The target was the bacterial MbtH protein, with this sequence: MSTSSSSSEAMYEVVVNQEGQYSIWPVIKALPQGWTKAGKQGSKEFCLEFVSEVWTDMRPLSLRARMESMQSS

The starting antibody Fv, numbered sequentially along its heavy (H:) and light (L:) chains, was: VH: QVQLVQSGAEVKKPGASVKVSCKASGYSFKTHLIHWVRQAPGQGLEWMGYIVPVTGNTKYHQNFKDRVTMTRDTSISTAYMELSRLRSDDTAVYYCARATLLFDSALIFDYWGQGTTVTVSS VL: DIVMSQSPSSLSASVGDRVTITCKSSQSIYSSGFNKNLLAWYQQKPGKSPKLLIYWASTRESGVPDRFSGSGSGTDFTLTISSLQPEDFATYYCQQSYYGWTFGQGTKLEIK

In silico complex, binder last:
Amino acid sequence: MSTSSSSSEAMYEVVVNQEGQYSIWPVIKALPQGWTKAGKQGSKEFCLEFVSEVWTDMRPLSLRARMESMQSS
Amino acid sequence: QVQLVQSGAEVKKPGASVKVSCKASGYSFKTHLIHWVRQAPGQGLEWMGYIVPVTGNTKYHQNFKDRVTMTRDTSISTAYMELSRLRSDDTAVYYCARATLLFDSALIFDYWGQGTTVTVSS
Amino acid sequence: DIVMSQSPSSLSASVGDRVTITCKSSQSIYSSGFNKNLLAWYQQKPGKSPKLLIYWASTRESGVPDRFSGSGSGTDFTLTISSLQPEDFATYYCQQSYYGWTFGQGTKLEIK
């Protein structure tokens, strides 16, 4: 008897990579290289609420640096 | 089954406003983003912006930010897009589309509404 | 904005043909953070909304026939239909999500 209903209570966490991009990740899965915890976990809804408040400039950091260096002269 | 159902066609005069609705069903409305994309007759697809239903936060493309307002009513799982000061070149089919920030499907439009035709003519 | 250029703008083909559509971005859309090229392909039939076929350049969406495949990286991407079927006559769009969301101008595939 396989019931996945217990996984419906699985917790998610907000993660961030070195490019400043955010994602929502199940807490039970190991993080891939390059991602770190952003310090919030909960339901998908709670995680999305947090990301909505903190990820205001969606440009990857490397792109932002290139655009700013092109404007510096 | 995920479904996005949009309001019916609209005919407007230049200078008027239009408000298009997008009712979501088959999933938890607050777990995803709703994007708005339009398509002028015979043309390609143009991204307009998104709303985050759980917070109401929005991001608009620069071309629309002075004229578009995106809202939602979470009690009826419905998103809205209002475009003001309409011009003839706003004639298009307007689509809502769902996206997620989950790690395995981030930033893609997996379900689309049926589209709402808005015609702007004098 | 990142500009997406598709080619050809239209083509005619027969059922059973192999069809290739290309998409080029004005800058790289590879995300080192996701370790993916943030490129999707959509199919749109006349009078219908777009339907997702491929995301992350090469991942087929659930329910999409395996005759559809995507490839490429960086700035150059390809959608291939290995054996064209009657229901495949449509317009195809690529779309980047590396920064913002921009679409190619579309490729109309017609029956010969």
């Amino acid at each position: 008897m396989s019931t996945s209903s217990s996984s419906s209570e699985a917790m998610y966490e907000v993660v961030v990579n070195q490019e400043g991009q955010y994602s929502i990740w199940p807490v039970i899965k190991a993080l891939p290289q390059g991602w770190t915890k952003a310090g919030k976990q909960g339901s998908k809804e709670f995680c999305l609420e947090f990301v909505s408040e903190v990820w205001t400039d969606m440009r990857p950091l490397s792109l932002r640096a290139r655009m700013e260096s092109m404007q510096s002269s | 089954q995920v479904q996005l159902v949009q309001s019916g066609a609209e005919v407007k005069k230049p200078g008027a406003s239009v408000k298009v609705s997008c009712k979501a069903s088959g999933y938890s409305f607050k777990t995803h983003l709703i994007h708005w994309v339009r398509q002028a007759p015979g043309q390609g697809l143009e991204w307009m912006g998104y709303i985050v239903p759980v917070t109401g936060n929005t991001k608009y493309h620069q071309n629309f930010k002075d004229r578009v307002t995106m809202t939602r009513d979470t009690s009826i799982s419905t998103a809205y897009m209002e475009l003001s000061r309409l011009r003839s070149d706003d004639t298009a089919v307007y689509y809502c589309a769902r996206a997620t920030l989950l790690f395995d499907s981030a930033l893609i439009f997996d379900y689309w509404g049926q589209g709402t035709t808005v015609t702007v003519s004098s | 904005d990142i500009v997406m250029s598709q080619s050809p703008s239209s083509l005619s083909a027969s059922v059973g043909d192999r069809v290739t559509i290309t998409c080029k971005s004005s800058q790289s859309i590879y995300s080192s953070g996701f370790n993916k090229n943030l490129l999707a392909w959509y199919q749109q039939k006349p009078g219908k909304s777009p339907k997702l076929l491929i995301y992350w350049a090469s991942t087929r969406e659930s329910g999409v026939p395996d005759r559809f495949s995507g490839s490429g990286s960086g700035t150059d991407f390809t959608l291939t239909i290995s054996s064209l079927q009657p229901e495949d006559f449509a317009t195809y769009y690529c779309q980047q999500s590396y920064y913002g969301w921009t679409f190619g101008q579309g490729t109309k595939l017609e029956i010969k």

Every structure described here, and every gain, loss or lack of change in binding, was estimated by computation rather than measured.

The first trial changed H:valine 52 to isoleucine and was predicted to leave binding about the same. In the second heavy-chain binding loop, CDR-H2, both side chains rested against the target's Leu48 and Ser52. The extra carbon apparently fitted but found no new partner. The starting design remained the reference, the best design so far and the basis for the next trial.

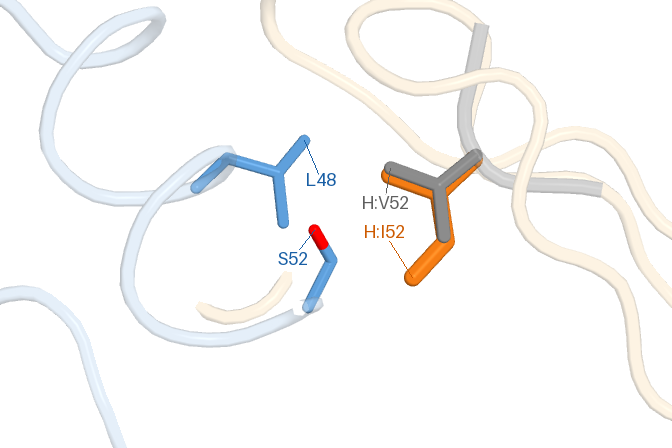
H:valine 52 to isoleucine, with the old side chain in gray, the new one in orange, and target residues Leu48 and Ser52 in blue. Throughout, dashed lines are the polar contacts of just the one model drawn; some don't hold up in repeat predictions, and the text doesn't count them.

Mutating L:glycine 33 to leucine was predicted to weaken binding greatly. The backbone of this CDR-L1 glycine had formed a hydrogen bond with target Trp35, and the variant could not be placed reliably on the target. Glycine allows close approaches and unusual backbone bends, either of which leucine may have prevented.

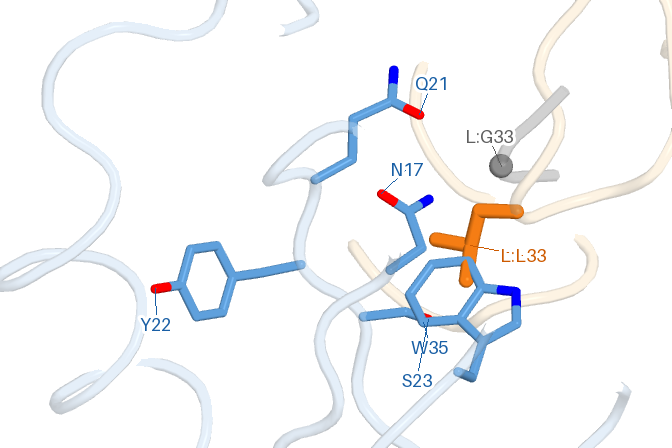
L:glycine 33 to leucine, overlaid on the reference pose near target Asn17, Gln21, Tyr22, Ser23 and Trp35.

Changing L:tyrosine 99 to phenylalanine made little difference to predicted binding. This CDR-L3 ring stayed against target Arg59 while trading a contact with Leu63 for one with Met58, which suggested that the tyrosine hydroxyl was dispensable. The reference kept its tyrosine.

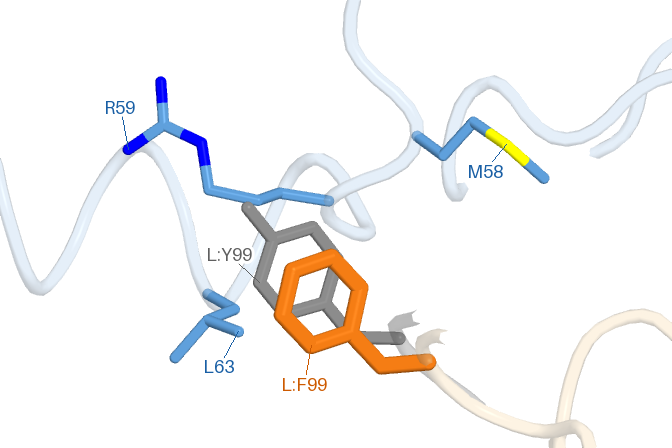
L:tyrosine 99 to phenylalanine, beside target Met58, Arg59 and Leu63.

The next trial paired H:valine 52 to alanine with L:serine 31 to asparagine, a combination expected to hurt. Valine had nestled against target Leu48 and Ser52, whereas alanine only grazed Ser52. Nearby, H:Val54 lost contact with target Glu45, and H:Asn57 lost a hydrogen bond to Ser52. The new light-chain asparagine preserved serine's hydrogen bond to target Gln21, so thinner packing in CDR-H2 seemed the likelier cause, although neither mutation was tested alone.

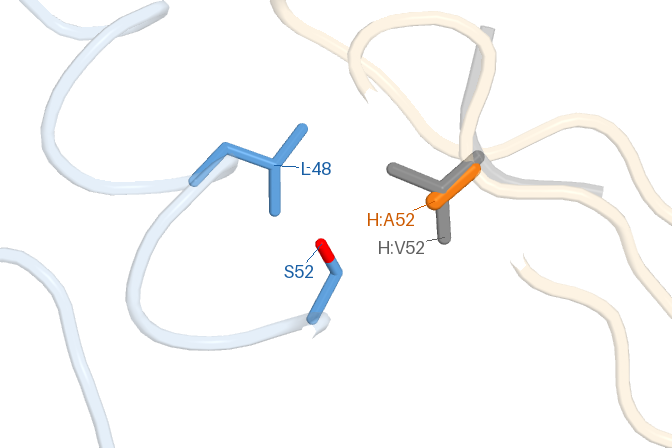
H:valine 52 to alanine, beside target Leu48 and Ser52.

Combining H:phenylalanine 103 to tyrosine with L:glycine 33 to threonine was predicted to weaken binding severely. In the reference, the CDR-H3 phenylalanine lay against target Trp25 and used its backbone to hydrogen bond with Ser23 and Ile24, while the glycine's backbone bonded to Trp35. The variant gave no trustworthy binding arrangement, and this trial alone could not separate the two mutations.

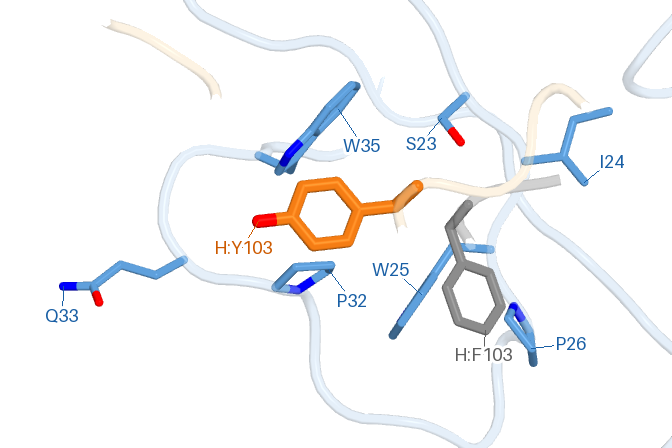
H:phenylalanine 103 to tyrosine, among target residues including Ser23, Ile24, Trp25 and Trp35.

On its own, H:phenylalanine 103 to tyrosine was expected to be roughly neutral, and it was not kept. The ring still met target Trp25 and the backbone still paired with Ile24, though the hydrogen bond to Ser23 disappeared. This pointed to L:Thr33 as the main problem in the preceding trial. Together with the leucine result, it suggested that the glycine's position had little tolerance for a bulkier residue.

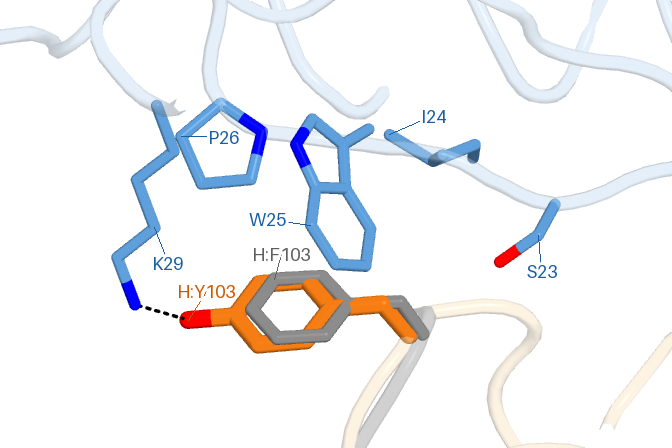
H:phenylalanine 103 to tyrosine, with target Ser23, Ile24, Trp25, Pro26 and Lys29.

A trial joining H:histidine 32 to isoleucine with H:leucine 102 to histidine was predicted to weaken binding. The original CDR-H1 histidine had only brushed target Leu48, while the CDR-H3 leucine had sat against Tyr12, Ile24 and Lys44. A rigid, polar ring may have suited the leucine's site poorly, but the modelled complex was too uncertain to show new contacts, and either mutation could have contributed.

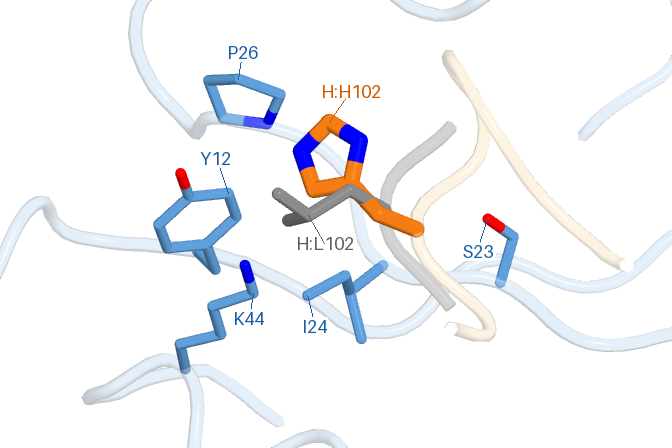
H:leucine 102 to histidine, near target Tyr12, Ser23, Ile24, Pro26 and Lys44.

Predicted binding held about steady when H:leucine 101 was changed to isoleucine. Both isomers reached from CDR-H3 into the hydrophobic patch formed by target Ile24, Leu48 and Val51. Backbone hydrogen bonds to Ile24 were lost here and at H:Phe103, as was the bond from H:Lys59 to the backbone of target Thr56. The preserved nonpolar packing may have mattered more than those bonds. Leucine stayed in the reference.

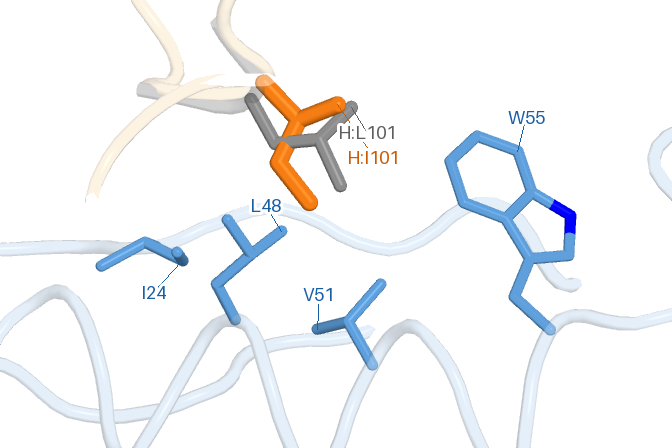
H:leucine 101 to isoleucine, with target Ile24, Leu48, Val51 and Trp55.

The mutation of L:serine 31 to aspartate was predicted to strengthen binding, and this variant became the reference. Old and new residues both hydrogen bonded from CDR-L1 to target Gln21, so the contacts alone did not explain the gain. One possibility was that a charged carboxylate accepted a stronger hydrogen bond from the glutamine than either serine or the asparagine tried earlier.

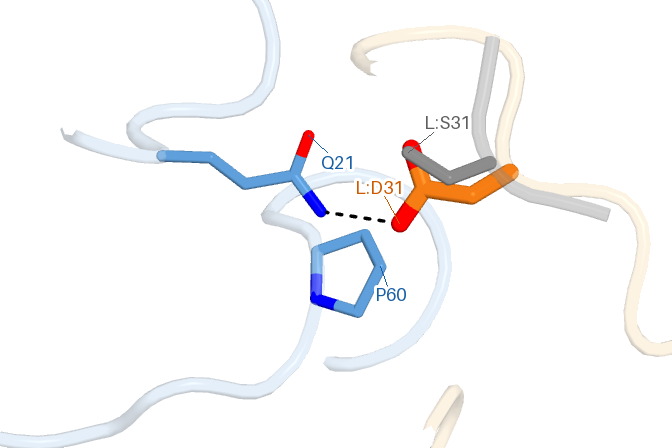
L:serine 31 to aspartate, beside target Gln21 and Pro60.

On that background, changing H:threonine 55 to glycine was expected to hurt. The CDR-H2 threonine had leaned on Glu49 and Ser52 in a target helix and hydrogen bonded to Ser52, whereas glycine made no lasting contact. CDR-H3 was affected too: H:Leu101 lost its backbone bond to target Ile24, and H:Leu102 lost its packing against Tyr12 and Lys44. A new backbone bond from L:Gly33 to target Asn17 apparently did not compensate.

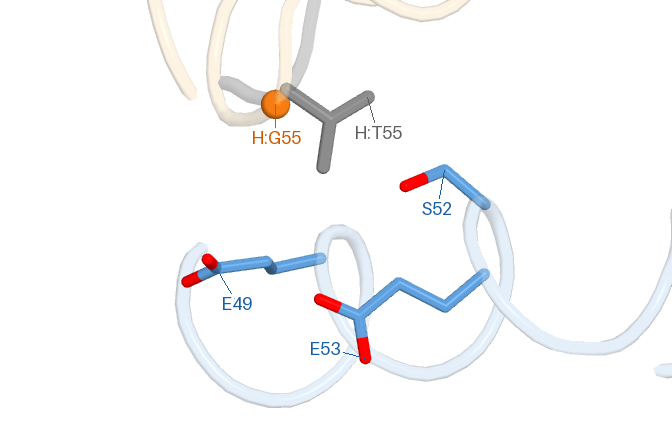
H:threonine 55 to glycine, next to target Glu49, Ser52 and Glu53.

Repeating H:leucine 101 to isoleucine, now with L:Asp31 present, left predicted binding essentially unchanged. Isoleucine again covered target Ile24, Leu48 and Val51 and gave up its own backbone bond to Ile24, while L:Gly33 gained one to Asn17. The patch seemed to accept either branching pattern, and the reference stood.

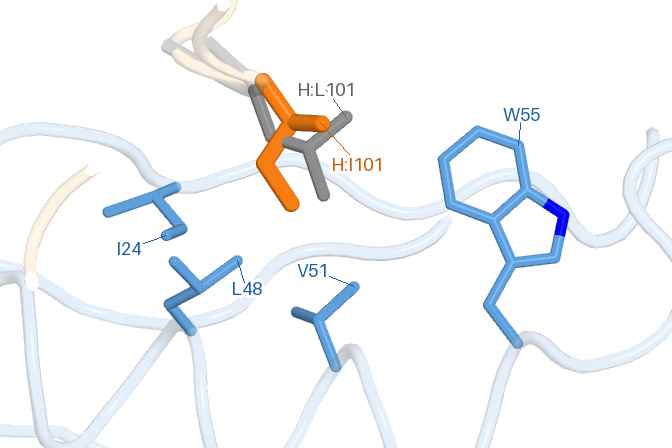
H:leucine 101 to isoleucine, among target Ile24, Leu48, Val51 and Trp55.

Changing H:threonine 31 to serine was expected to help, and the mutation was carried forward. This CDR-H1 position touched target Lys44 and Glu45 both before and after, while elsewhere H:Tyr50 lost contact with target Met58. Those contacts offered no clear reason for the improvement. Removing a methyl group while keeping the hydroxyl may simply have eased the fit against a charged surface.

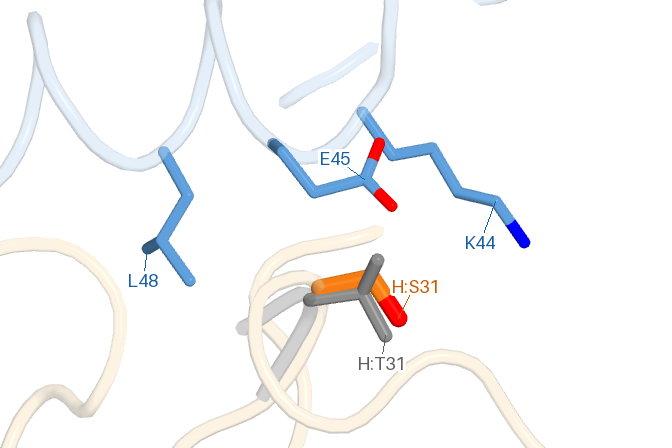
H:threonine 31 to serine, beside target Lys44, Glu45 and Leu48.

Together, H:leucine 102 to aspartate and L:tyrosine 99 to aspartate were predicted to strengthen binding, and both entered the reference. H:Asp102 gave up leucine's contacts with target Tyr12 and Ile24 but stayed against Lys44, now forming a salt bridge with it. L:Asp99 kept tyrosine's contacts with target Arg59 and Leu63 and lost the one with Met67. Meanwhile, H:Leu101 reached target Met58, and both it and H:Phe103 lost their backbone bonds to Ser23.

Each new carboxylate sat beside a positively charged target residue, making charge pairing a plausible explanation. Because they arrived together, neither could be given the credit alone.

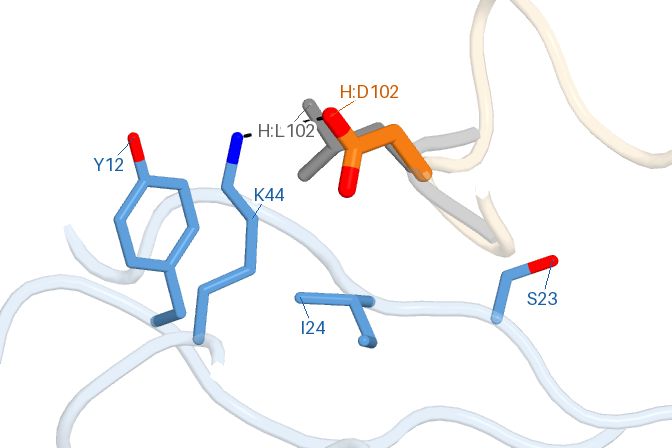
H:leucine 102 to aspartate, with target Tyr12, Ser23, Ile24 and Lys44.

Mutating L:tyrosine 98 to glutamate was expected to hurt badly. The CDR-L3 ring had covered target Pro60 and Leu63, and without it no dependable model of the complex emerged. Those nonpolar partners probably suited a broad aromatic face far better than a carboxylate, which is costly to remove from water. Glutamate also put another negative charge directly beside L:Asp99.

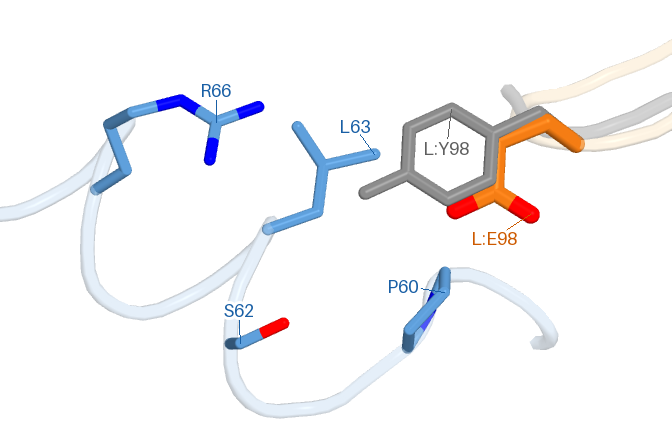
L:tyrosine 98 to glutamate, overlaid on the reference pose near target Pro60, Ser62, Leu63 and Arg66.

The change of L:phenylalanine 34 to serine was predicted to weaken binding. Phenylalanine had pressed against target Gln21 and Trp35, but serine only skimmed them and Asn17. Neighboring L:Gly33 also lost its backbone hydrogen bond to Trp35, suggesting that the ring both supplied packing and held this part of CDR-L1 in place.

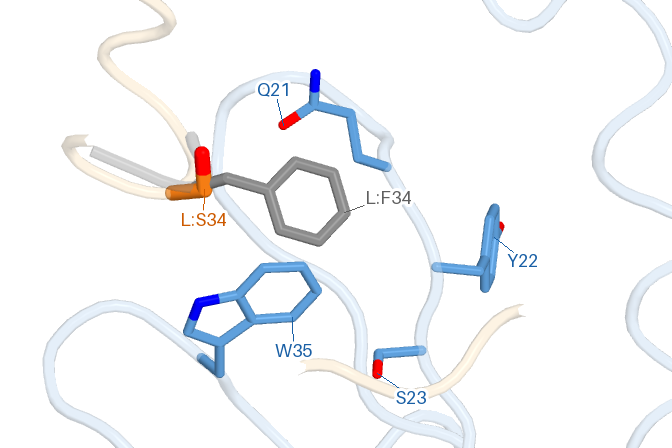
L:phenylalanine 34 to serine, beside target Gln21, Tyr22, Ser23 and Trp35.

Tried on the updated reference, H:phenylalanine 103 to tyrosine was expected neither to help nor to hurt appreciably. Either ring lay among target Ser23, Trp25, Pro32 and Trp35, with the backbone bond to Ile24 intact, although H:Val54 lost contact with target Glu45 in the variant. The added hydroxyl found no evident partner, and phenylalanine was retained.

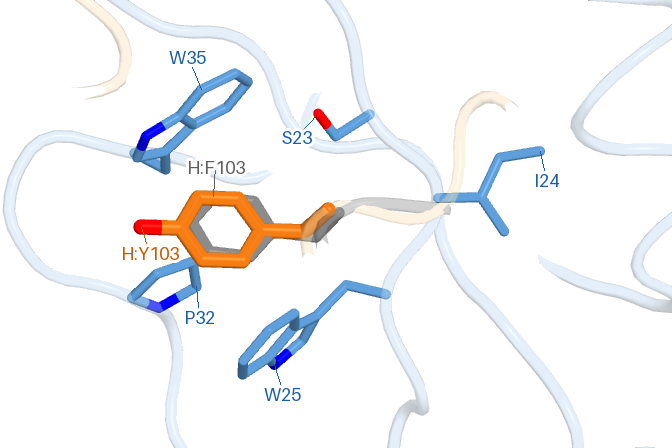
H:phenylalanine 103 to tyrosine, among target Ser23, Ile24, Trp25, Pro32 and Trp35.

Changing H:alanine 99 to methionine was predicted to strengthen binding and gave a new reference. Alanine had made no consistent contact from this CDR-H3 position, but the long, flexible methionine reached target Met58. L:Trp101 also came against Met58 as H:Leu101 left it. Around target Glu45, a hydrogen bond from H:Ser28 appeared, while the salt bridge from H:Lys30 and the contact from H:Val54 disappeared. Filling spare room beside Met58 with a nonpolar side chain was the simplest reading of the gain.

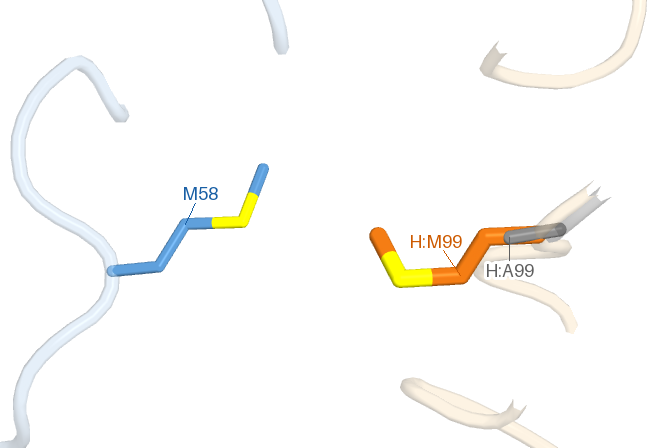
H:alanine 99 to methionine, next to target Met58.

With that methionine in place, H:leucine 101 to isoleucine had no appreciable predicted effect and was not adopted. Isoleucine kept the backbone bond to target Ile24 and the contacts with Leu48 and Val51, while exchanging packing against Trp55 for packing against Ile24. Across three backgrounds, the two isomers had appeared interchangeable.

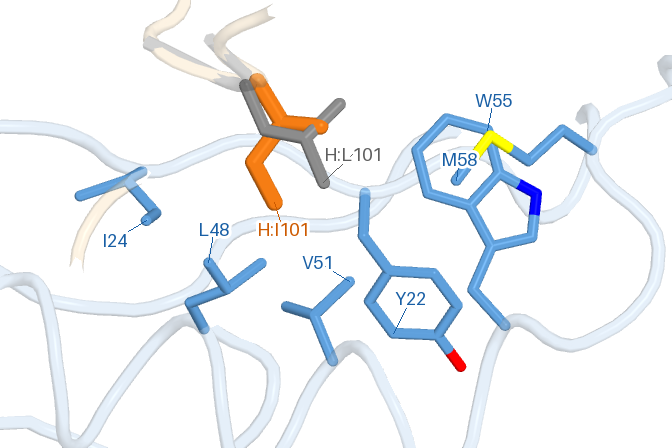
H:leucine 101 to isoleucine, with target Tyr22, Ile24, Leu48, Val51, Trp55 and Met58.

The best design overall carried H:Ser31, H:Met99, H:Asp102, L:Asp31 and L:Asp99, and was predicted to bind far more strongly than the starting antibody. Its sequence was: VH: QVQLVQSGAEVKKPGASVKVSCKASGYSFKSHLIHWVRQAPGQGLEWMGYIVPVTGNTKYHQNFKDRVTMTRDTSISTAYMELSRLRSDDTAVYYCARMTLDFDSALIFDYWGQGTTVTVSS VL: DIVMSQSPSSLSASVGDRVTITCKSSQSIYDSGFNKNLLAWYQQKPGKSPKLLIYWASTRESGVPDRFSGSGSGTDFTLTISSLQPEDFATYYCQQSYDGWTFGQGTKLEIK

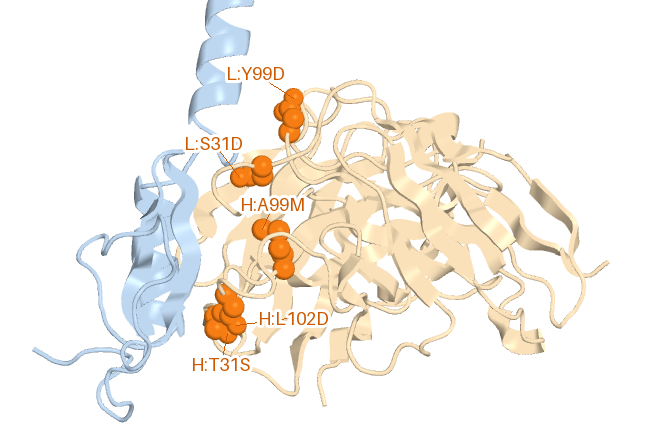
The whole final complex, with the target in pale blue, the binder in pale orange, and side chains that differ from the start as orange spheres.

Against this target, the predictions favored a nonpolar core built around CDR-H3: leucine or isoleucine at H:101 against target Leu48 and Val51, phenylalanine or tyrosine at H:103 against Trp25, and methionine at H:99 reaching Met58, with the loop's backbone paired to Ile24. They also favored aromatic rings at L:34, against target Gln21 and Trp35, and at L:98, over Pro60 and Leu63. Along the target helix, the preferred residues were valine or isoleucine at H:52, a hydrogen-bonding threonine at H:55 and a small serine at H:31.

Negative charge was favored where it had a suitable neighbor: aspartate at L:31 by target Gln21 and, as a pair, aspartates at H:102 and L:99 by Lys44 and Arg59. The predictions argued most strongly against adding bulk at L:Gly33 or replacing the L:Tyr98 ring with an acid. They also disfavored trimming away the contacts made by L:Phe34, H:Thr55 and, less certainly, H:Val52.